# Designing a minibinder against a DUF4304 domain-containing protein from Devosiaceae

Target sequence: MTIPDALQTYVQRGIFKSFNAQPDQRKFDFVWLNRKRMHVHWNAGRNAIVFKDVLHNIPARSRHYREVRAYLKGRTSPDLPAHRRVDPDLFDLVCENHKSVVSVGLRLKSGSQGAAVRRLTALVHELFIYHHDRWPEYMYENFGSPLE

Starting binder sequence: QRIRKELQFLQGFLDDFSGGDGSGSKSSLEEILRIFREQYEFYKSEYEKFLSKNGEDSEENRRRRRKFRFIEEHYAMAIAEIEDEIEE

This is the structural model for those sequences.
């Protein structure tokens, strides 16, 4: 299953809305969590798929960003159930912060493209759940999430 | 508070449904899937009842719409994660 095919499975389920793919099948956008337009880049040369700019207004030298990186690293733990784990034998985590805007992705090692899309999409979902629990005021201010 | 508790519930189920060794039996996953679909349909039904009785654009109605939309998005993704695991 290719990157575009795997992303399309979420469109067919009604999870990703207003889905667009560029003709070269390397850049995609769709509306998802918190009505945010997500931008996904497939970099075949780096063998990496990245959700660009998923969290904004998080300074690179902040406690918030340190906790984001720690959370993501924790998702590689062998103590997690296999279906919840970013397996380091299959993927490397990508976490970037450019001008206080965070991007999260996976570089494929031995993992398949379909597995990468599924694990990364689930990881971004988990990251948002984590933020609603740990950073509720940030989510209210930046994503319009309810505080109640 | 209910939003946080609901998300904690979803996260706990997603973390636990594999049976601890990283793989769940198909029947256990199908049972969890049924539970999540039933919970989703419950929230949807309650929201539809709310809409049929309250059509005005007020702060309370906008707040309730945001809460339901939020719950819907997270349940839809959790259901998809379980569906993918069953297919594997």
């Amino acid at each position: 299953m290719t990157i575009p095919d795997a992303l399309q499975t979420y469109v067919q389920r009604g999870i990703f809305k207003s889905f667009n793919a560029q003709p070269d099948q390397r850049k995609f956008d769709f509306v998802w969590l918190n009505r945010k337009r997500m931008h996904v880049h497939w970099n075949a040369g780096r063998n990496a798929i990245v959700f660009k700019d998923v969290l904004h207004n998080i300074p690179a030298r902040s406690r918030h960003y340190r906790e984001v990186r720690a959370y993501l690293k924790g998702r590689t733990s062998p103590d997690l159930p296999a279906h919840r784990r970013v397996d380091p034998d299959l993927f490397d985590l990508v976490c970037e912060n450019h001008k206080s805007v965070v991007s999260v992705g996976l570089r494929l090692k031995s993992g398949s493209q379909g597995a990468a899309v599924r694990r990364l999409t689930a990881l971004v979902h988990e990251l948002f759940i984590y933020h609603h629990d740990r950073w509720p005021e940030y989510m209210y201010e930046n994503f319009g999430s309810p505080l109640e | 508070q209910r939003i946080r508790k609901e998300l904690q519930f979803l996260q706990g189920f997603l973390d636990d449904f594999s049976g601890g060794d990283g793989s769940g039996s198909k029947s256990s996953l199908e049972e969890i899937l049924r539970i999540f679909r039933e919970q989703y349909e419950f929230y949807k039904s309650e929201y539809e009842k709310f809409l049929s009785k309250n059509g005005e654009d007020s702060e309370e109605n906008r707040r309730r719409r945001r809460k339901f939309r939020f719950i819907e998005e997270h349940y839809a993704m959790a259901i998809a994660e379980i569906e993918d695991e069953i297919e594997e």

Every structure and binding outcome here was computed by a model, not measured.

## Mutant 1: phenylalanine 17 to tyrosine

The thing to know about swapping the binder's phenylalanine 17 to tyrosine was that it left the predicted interaction about the same. In helix 1, Phe17 had rested against the target's His83. Tyrosine only grazed that histidine, and the binder's Ser18 also lost touch with it, suggesting that these contacts contributed little. The starting design remained the parent, the best design so far and the basis for the next swap.

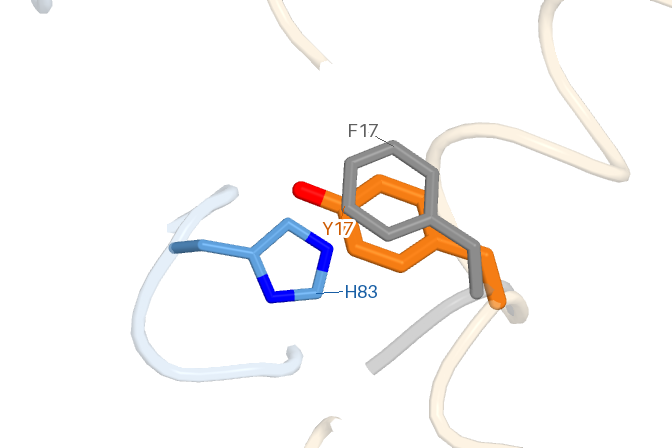
Phenylalanine 17 to tyrosine beside the target's His83, with the old side chain gray, the new one orange and target residues blue. Each close-up shows one of several predicted models, with close polar atoms joined by dashes; the text goes by what most predictions agree on, which may be fewer bonds.

## Mutant 2: arginine 66 to tyrosine

For arginine 66 to tyrosine, the predicted binding outlook was positive. Arg66, in helix 3, had only brushed the target's Gly144. Tyrosine lay against the target's Asn34, His132, Gly144, Ser145 and Pro146, and its broad, rigid ring probably covered this largely loop-built patch better than a flexible, charged chain could. Helix 3 gained further contacts with the target's Pro146, Ile129 and Ile15, while helix 1 gave up some, including the hydrogen bond from Gln8 to the target's Asp133. This mutant became the parent.

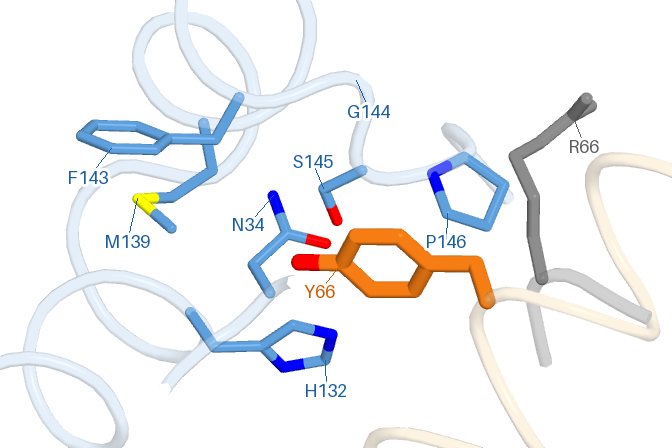
Arginine 66 to tyrosine among the target's Asn34, His132, Gly144, Ser145 and Pro146.

## Mutant 3: methionine 77 to leucine

My read on methionine 77 to leucine was a large loss in predicted affinity. From helix 3, Met77 had nestled among the target's Tyr10, Ile15, Trp32, Thr121, Ala122 and His125. Leucine kept only Tyr10 and His125, and the binder's neighboring Ala76 came away from the target's Ile15. Both side chains are hydrophobic, so shape was the likely problem: shorter, branched leucine could not follow the pocket as methionine did. The parent kept Met77.

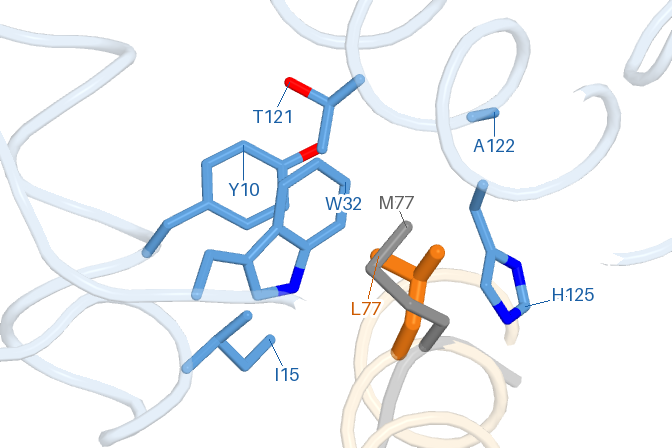
Methionine 77 to leucine amid the target's Tyr10, Ile15, Trp32, Thr121, Ala122 and His125.

## Mutant 4: glutamine 8 to arginine

Glutamine 8 to arginine was a loss for predicted binding. In this parent, Gln8 on helix 1 had no lasting contact with the target. Arginine formed a salt bridge with the target's Asp133, and the binder's Leu7 and Tyr66 added contacts too. Those gains did not explain the decline, though they showed that a new charge pair need not improve a design. The swap was dropped.

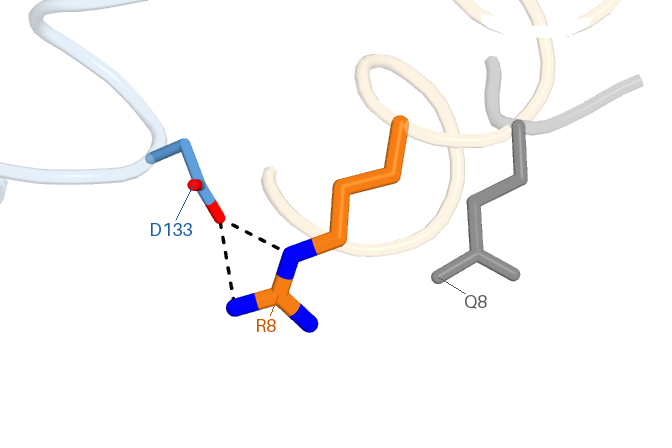
Glutamine 8 to arginine near the target's Asp133.

## Mutant 5: leucine 14 to tyrosine

Here is what leucine 14 to tyrosine did to this binder: it kept predicted affinity roughly unchanged. Leu14, in helix 1, had made a backbone hydrogen bond to the target's His83, whereas tyrosine leaned against that residue. The binder's Arg4 gained a salt bridge with the target's Asp133, and its Ser18 left His83. The exchanges apparently balanced, and the parent stood.

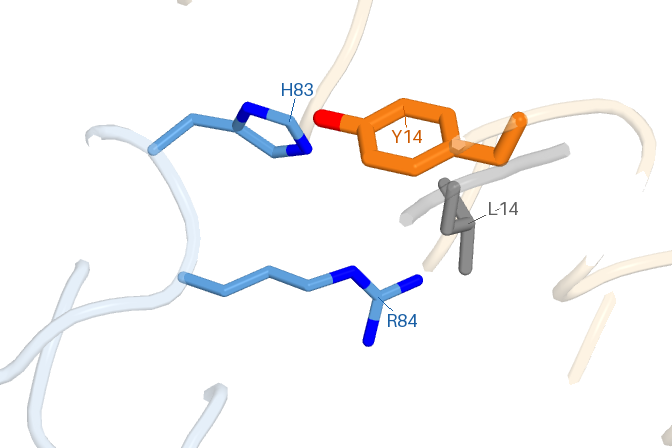
Leucine 14 to tyrosine beside the target's His83 and Arg84.

## Mutant 6: leucine 14 to asparagine and alanine 80 to glutamate

I looked at leucine 14 to asparagine together with alanine 80 to glutamate, and the predicted call was sharply reduced binding. The mutant could not be placed reliably on the target, so there were no new contacts to read. In the parent, Leu14 had hydrogen-bonded through its backbone to the target's His83, and Ala80 in helix 3 had sat against the target's Arg13. Asparagine may have destabilized helix 1, or glutamate may have crowded a spot suited to a small residue. Neither swap could be blamed alone, and neither was kept.

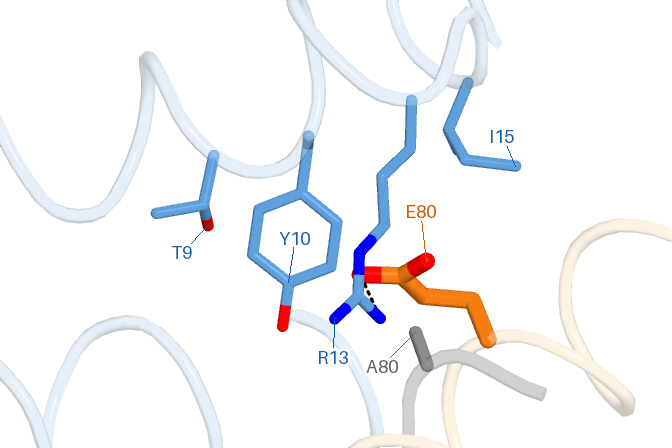
Alanine 80 to glutamate near the target's Thr9, Tyr10, Arg13 and Ile15.

## Mutant 7: arginine 69 to methionine

The thing to know about arginine 69 to methionine was that it weakened the modelled interaction. Arg69, in helix 3, had lain against the target's Arg35, putting two positive charges close together. Methionine preserved the contact without that repulsion, and the binder's Tyr66 gained hydrogen bonds to the target's Asn34 and Ser145. The contacts therefore did not account for the loss; perhaps a polar residue suited this polar loop better. Arg69 stayed.

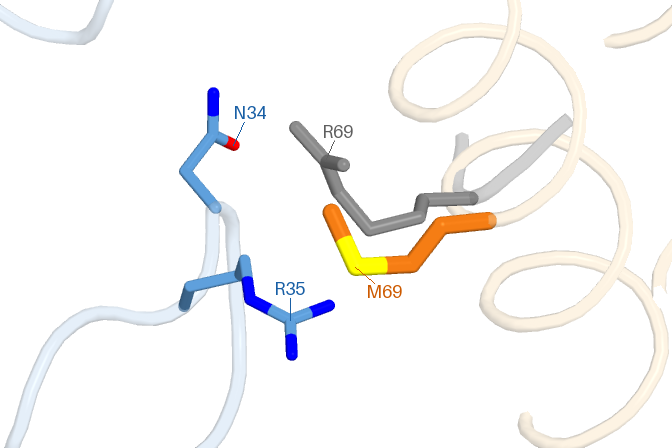
Arginine 69 to methionine beside the target's Asn34 and Arg35.

## Mutant 8: glutamate 83 to threonine

For glutamate 83 to threonine, the computed binding outlook was strongly negative. Glu83, late in helix 3, had formed a salt bridge with the target's Arg13, which short, uncharged threonine scarcely reached. The binder's Ala76 and Met77 also lost the target's Ile15, despite some gains along helix 1. The salt bridge may have held this end of helix 3 in place, and threonine's poor fit in helices may have added to the cost. The parent was unchanged.

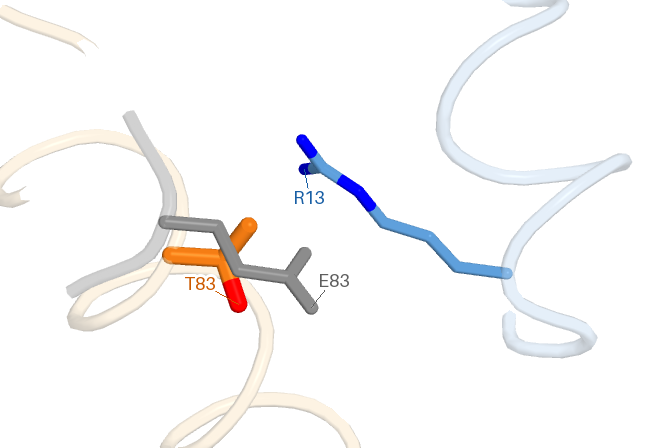
Glutamate 83 to threonine next to the target's Arg13.

## Mutant 9: tyrosine 47 to lysine

My read on tyrosine 47 to lysine was no real difference in predicted affinity. Tyr47, in helix 2, had only skimmed the target's Arg35, and lysine made no persistent contact. The position seemed too peripheral to matter much, and the swap was not carried forward.

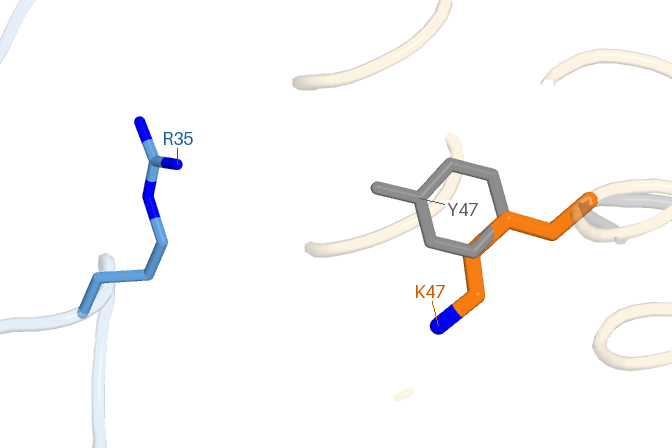
Tyrosine 47 to lysine near the target's Arg35.

## Mutant 10: aspartate 15 to glutamate and histidine 74 to leucine

Aspartate 15 to glutamate, paired with histidine 74 to leucine, was a gain for predicted binding. In helix 1, Asp15 had formed a salt bridge with the target's Arg84, while glutamate merely grazed the target's Pro81. In helix 3, His74 had touched the target's His125 and Ile129, and leucine retained only Ile129.

Elsewhere, the binder's Arg4 paired with the target's Asp133, and its Tyr66 and Arg69 gained hydrogen bonds to the target's Asn34. Leucine may have been a better hydrophobic partner for Ile129, but this mutant alone could not separate the two swaps. Both went into the new parent.

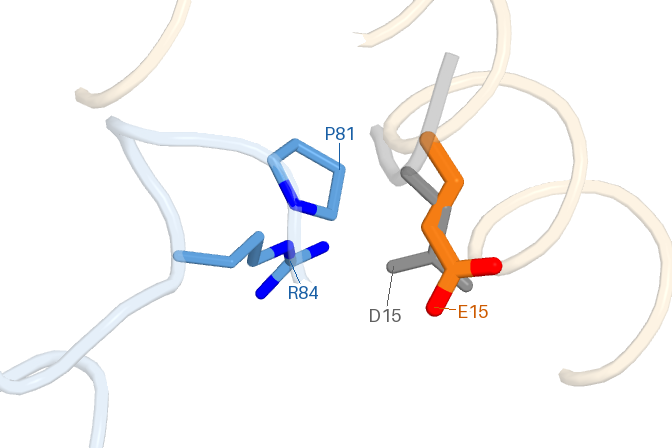
Aspartate 15 to glutamate near the target's Pro81 and Arg84.

## Mutant 11: leucine 14 to tyrosine and aspartate 84 to phenylalanine

Combining leucine 14 to tyrosine with aspartate 84 to phenylalanine kept this binder's expected affinity about level. Tyr14 retained leucine's contact with the target's Arg84 and added a backbone hydrogen bond to its His83. In helix 3, Asp84 had formed a salt bridge with the target's Arg13 and touched its Arg118; phenylalanine spread across both arginines and the target's Thr9 and Tyr10. The binder's Glu87 picked up a salt bridge to Arg13 as Ala80 lost contact with it. The added surface seemed only to offset what was lost, so the parent stood.

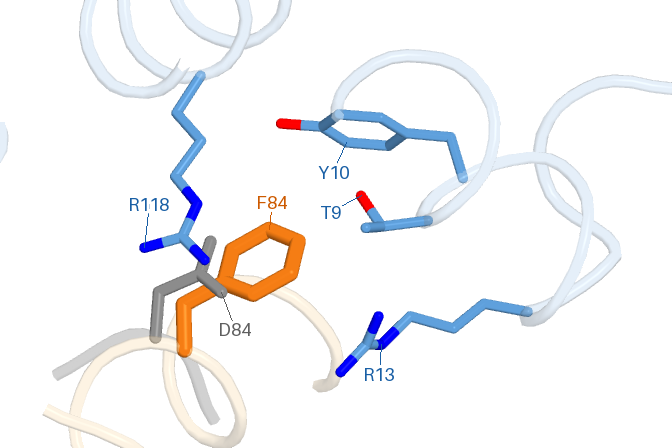
Aspartate 84 to phenylalanine among the target's Thr9, Tyr10, Arg13 and Arg118.

## Mutant 12: aspartate 84 to phenylalanine

I looked at aspartate 84 to phenylalanine on its own, and the predicted call was little effect on binding. The ring again replaced the salt bridge, lying against the target's Tyr10, Arg13 and Arg118. The binder's Arg63 gained hydrogen bonds to the target backbone at Tyr140 and Gly144, while its Ala76, Met77 and Ala80 each shed a contact. Arginine can pair with an acid or stack on a ring, which may be why either served. Asp84 was retained.

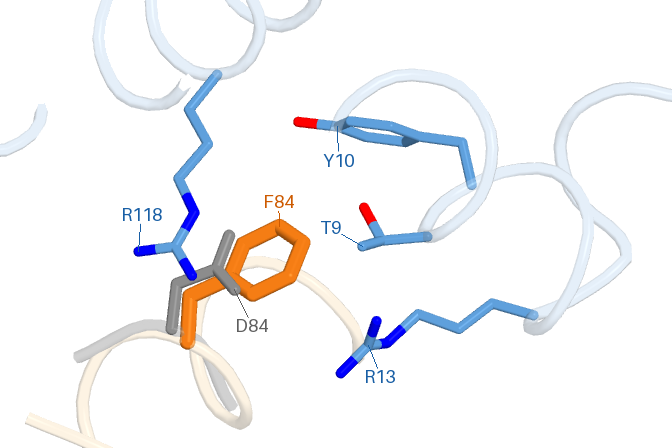
Aspartate 84 to phenylalanine with the target's Tyr10, Arg13 and Arg118.

## Mutant 13: glutamine 11 to glutamate

The thing to know about glutamine 11 to glutamate was that it left the computed interaction largely alone. Gln11, in helix 1, had been in marginal contact with the target's Ile129. Glutamate found no regular partner, though the binder's Ser18 now met the target's Pro81. There had apparently been little to lose here, and the parent kept Gln11.

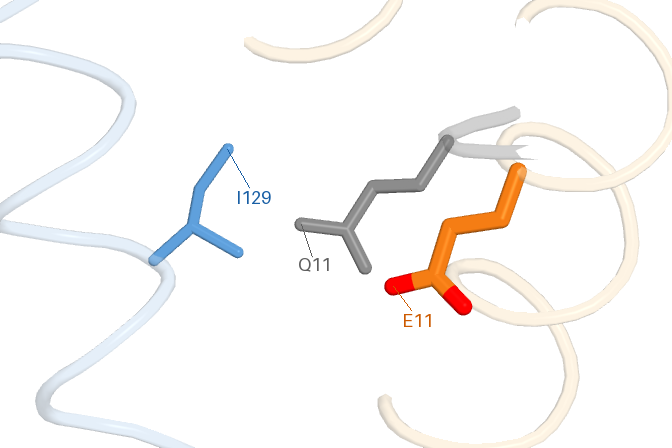
Glutamine 11 to glutamate near the target's Ile129.

## Mutant 14: glutamate 15 to aspartate

For glutamate 15 to aspartate, the predicted binding outlook was neutral. Glu15 had grazed the target's Pro81, and the restored aspartate only brushed the target's Pro81, His83 and Arg84, without recovering its salt bridge. Because this reversal left Leu74 in place at no clear cost, it pointed to histidine 74 to leucine as the source of mutant 10's gain. The parent continued with Glu15.

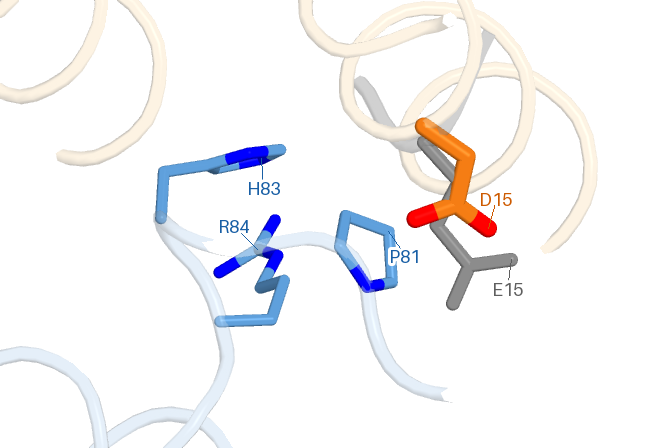
Glutamate 15 to aspartate near the target's Pro81, His83 and Arg84.

## Mutant 15: arginine 2 to threonine

My read on arginine 2 to threonine was essentially no change in modelled affinity. Neither side chain, at the start of helix 1, held a contact with the target, which probably explained the indifference. The swap was set aside.

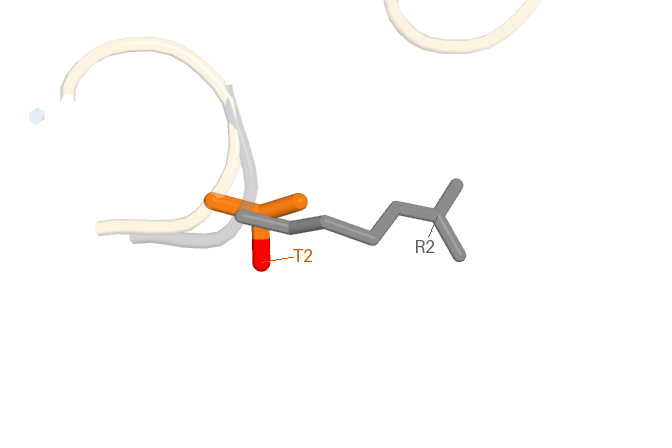
Arginine 2 to threonine, with no target residue close enough to be drawn.

## Mutant 16: arginine 69 to histidine and glutamate 73 to aspartate

Arginine 69 to histidine with glutamate 73 to aspartate was predicted to be about neutral for binding. Histidine stayed against the target's Asn34 and Arg35, losing both arginine's hydrogen bond to Asn34 and its repulsion with Arg35. One turn along helix 3, aspartate preserved Glu73's contact with the target's Leu33 and its hydrogen bond to the Asn34 backbone. The binder's Arg63 also engaged the target's Tyr140 and Gly144. The result fitted a preference for a polar residue at 69, although the second swap and a different parent blurred the comparison with methionine. Neither swap was kept.

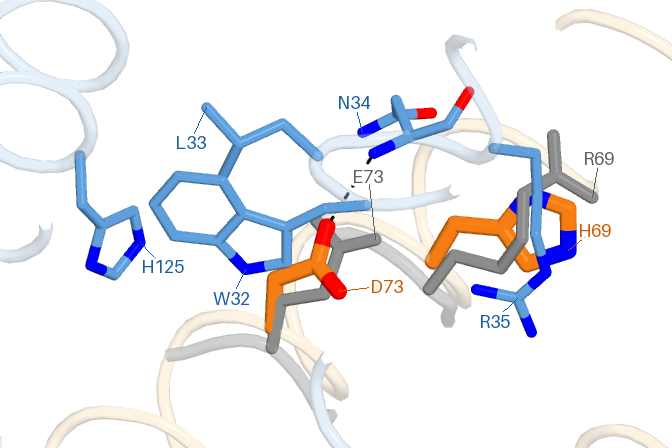
Arginine 69 to histidine and glutamate 73 to aspartate beside the target's Leu33, Asn34 and Arg35.

## Mutant 17: glutamine 1 to arginine and glutamate 73 to aspartate

Swapping glutamine 1 to arginine and glutamate 73 to aspartate held this binder's predicted affinity roughly steady. At the binder's N-terminus, arginine lost glutamine's faint contact with the target's Glu148. Asp73 again kept its hold on the target's Leu33 and Asn34 backbone, suggesting that either acid could do that job. New contacts from the binder's Gln11 and Glu15 to the target's Ile129 and Arg75, respectively, brought no evident advantage. The parent stood.

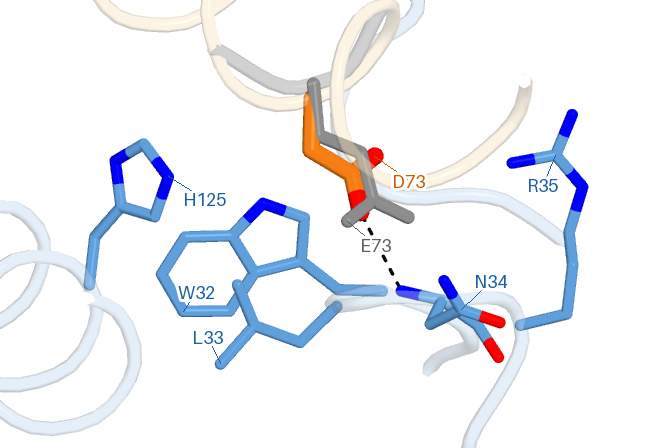
Glutamate 73 to aspartate beside the target's Trp32, Leu33 and Asn34.

## Mutant 18: glutamate 15 to tyrosine and alanine 76 to tryptophan

I looked at glutamate 15 to tyrosine together with alanine 76 to tryptophan, and the predicted call was much weaker binding. No trustworthy arrangement of the complex emerged. In the parent, Glu15 had only skimmed the target's Pro81, while Ala76 in helix 3 had fitted against the target's Ile15. Tryptophan's bulk at that close contact was a plausible cause, but the tyrosine could not be ruled out. Both swaps were discarded.

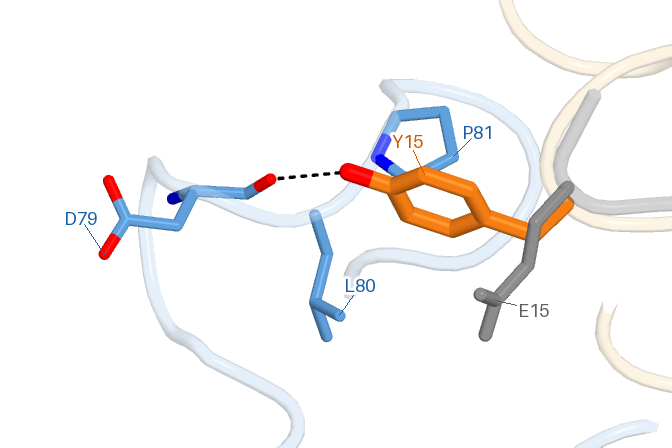
Glutamate 15 to tyrosine near the target's Asp79, Leu80 and Pro81.

## The final design and what this target wants

The best design was mutant 10, carrying arginine 66 to tyrosine, aspartate 15 to glutamate and histidine 74 to leucine. It was predicted to bind far better than the starting design, with a confidently modelled interface.

Final binder sequence: QRIRKELQFLQGFLEDFSGGDGSGSKSSLEEILRIFREQYEFYKSEYEKFLSKNGEDSEENRRRRYKFRFIEELYAMAIAEIEDEIEE

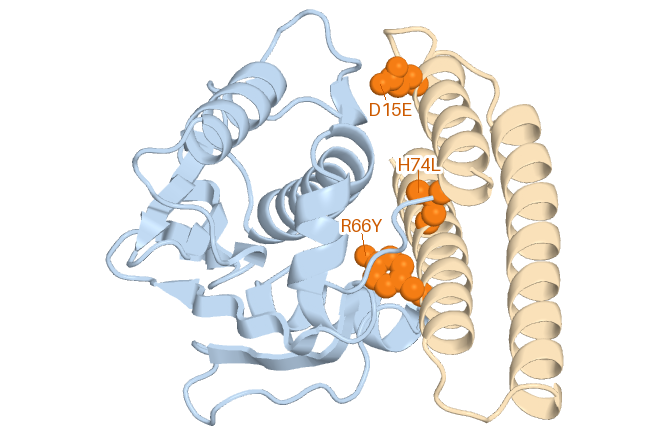
The whole final complex, with the target pale blue, the binder pale orange and the side chains that differ from the start as orange spheres.

The predictions favored an interface carried by the binder's helix 3. They called for tyrosine at 66 against the target's Asn34, His132 and Gly144 to Pro146, leucine at 74 against its Ile129, and a long, flexible methionine at 77 in the pocket by its Tyr10 and Trp32. Glutamate at 83 was favored opposite the target's Arg13, with the binder's Glu81 and Glu88 making further salt bridges to the target's Arg84 and Arg118.

Binder position 69 appeared to prefer a polar side chain, 73 accepted either acid, and 84 accepted aspartate or phenylalanine. Helix 1 supplied supporting contacts through Arg4, Leu7 and Leu14, and tolerated several swaps.

The predictions argued against leucine at 77, threonine at 83, methionine at 69 and arginine at 8. More tentatively, since the evidence came from paired swaps, they favored keeping the alanines at 76 and 80 small and avoiding asparagine at 14 and tyrosine at 15.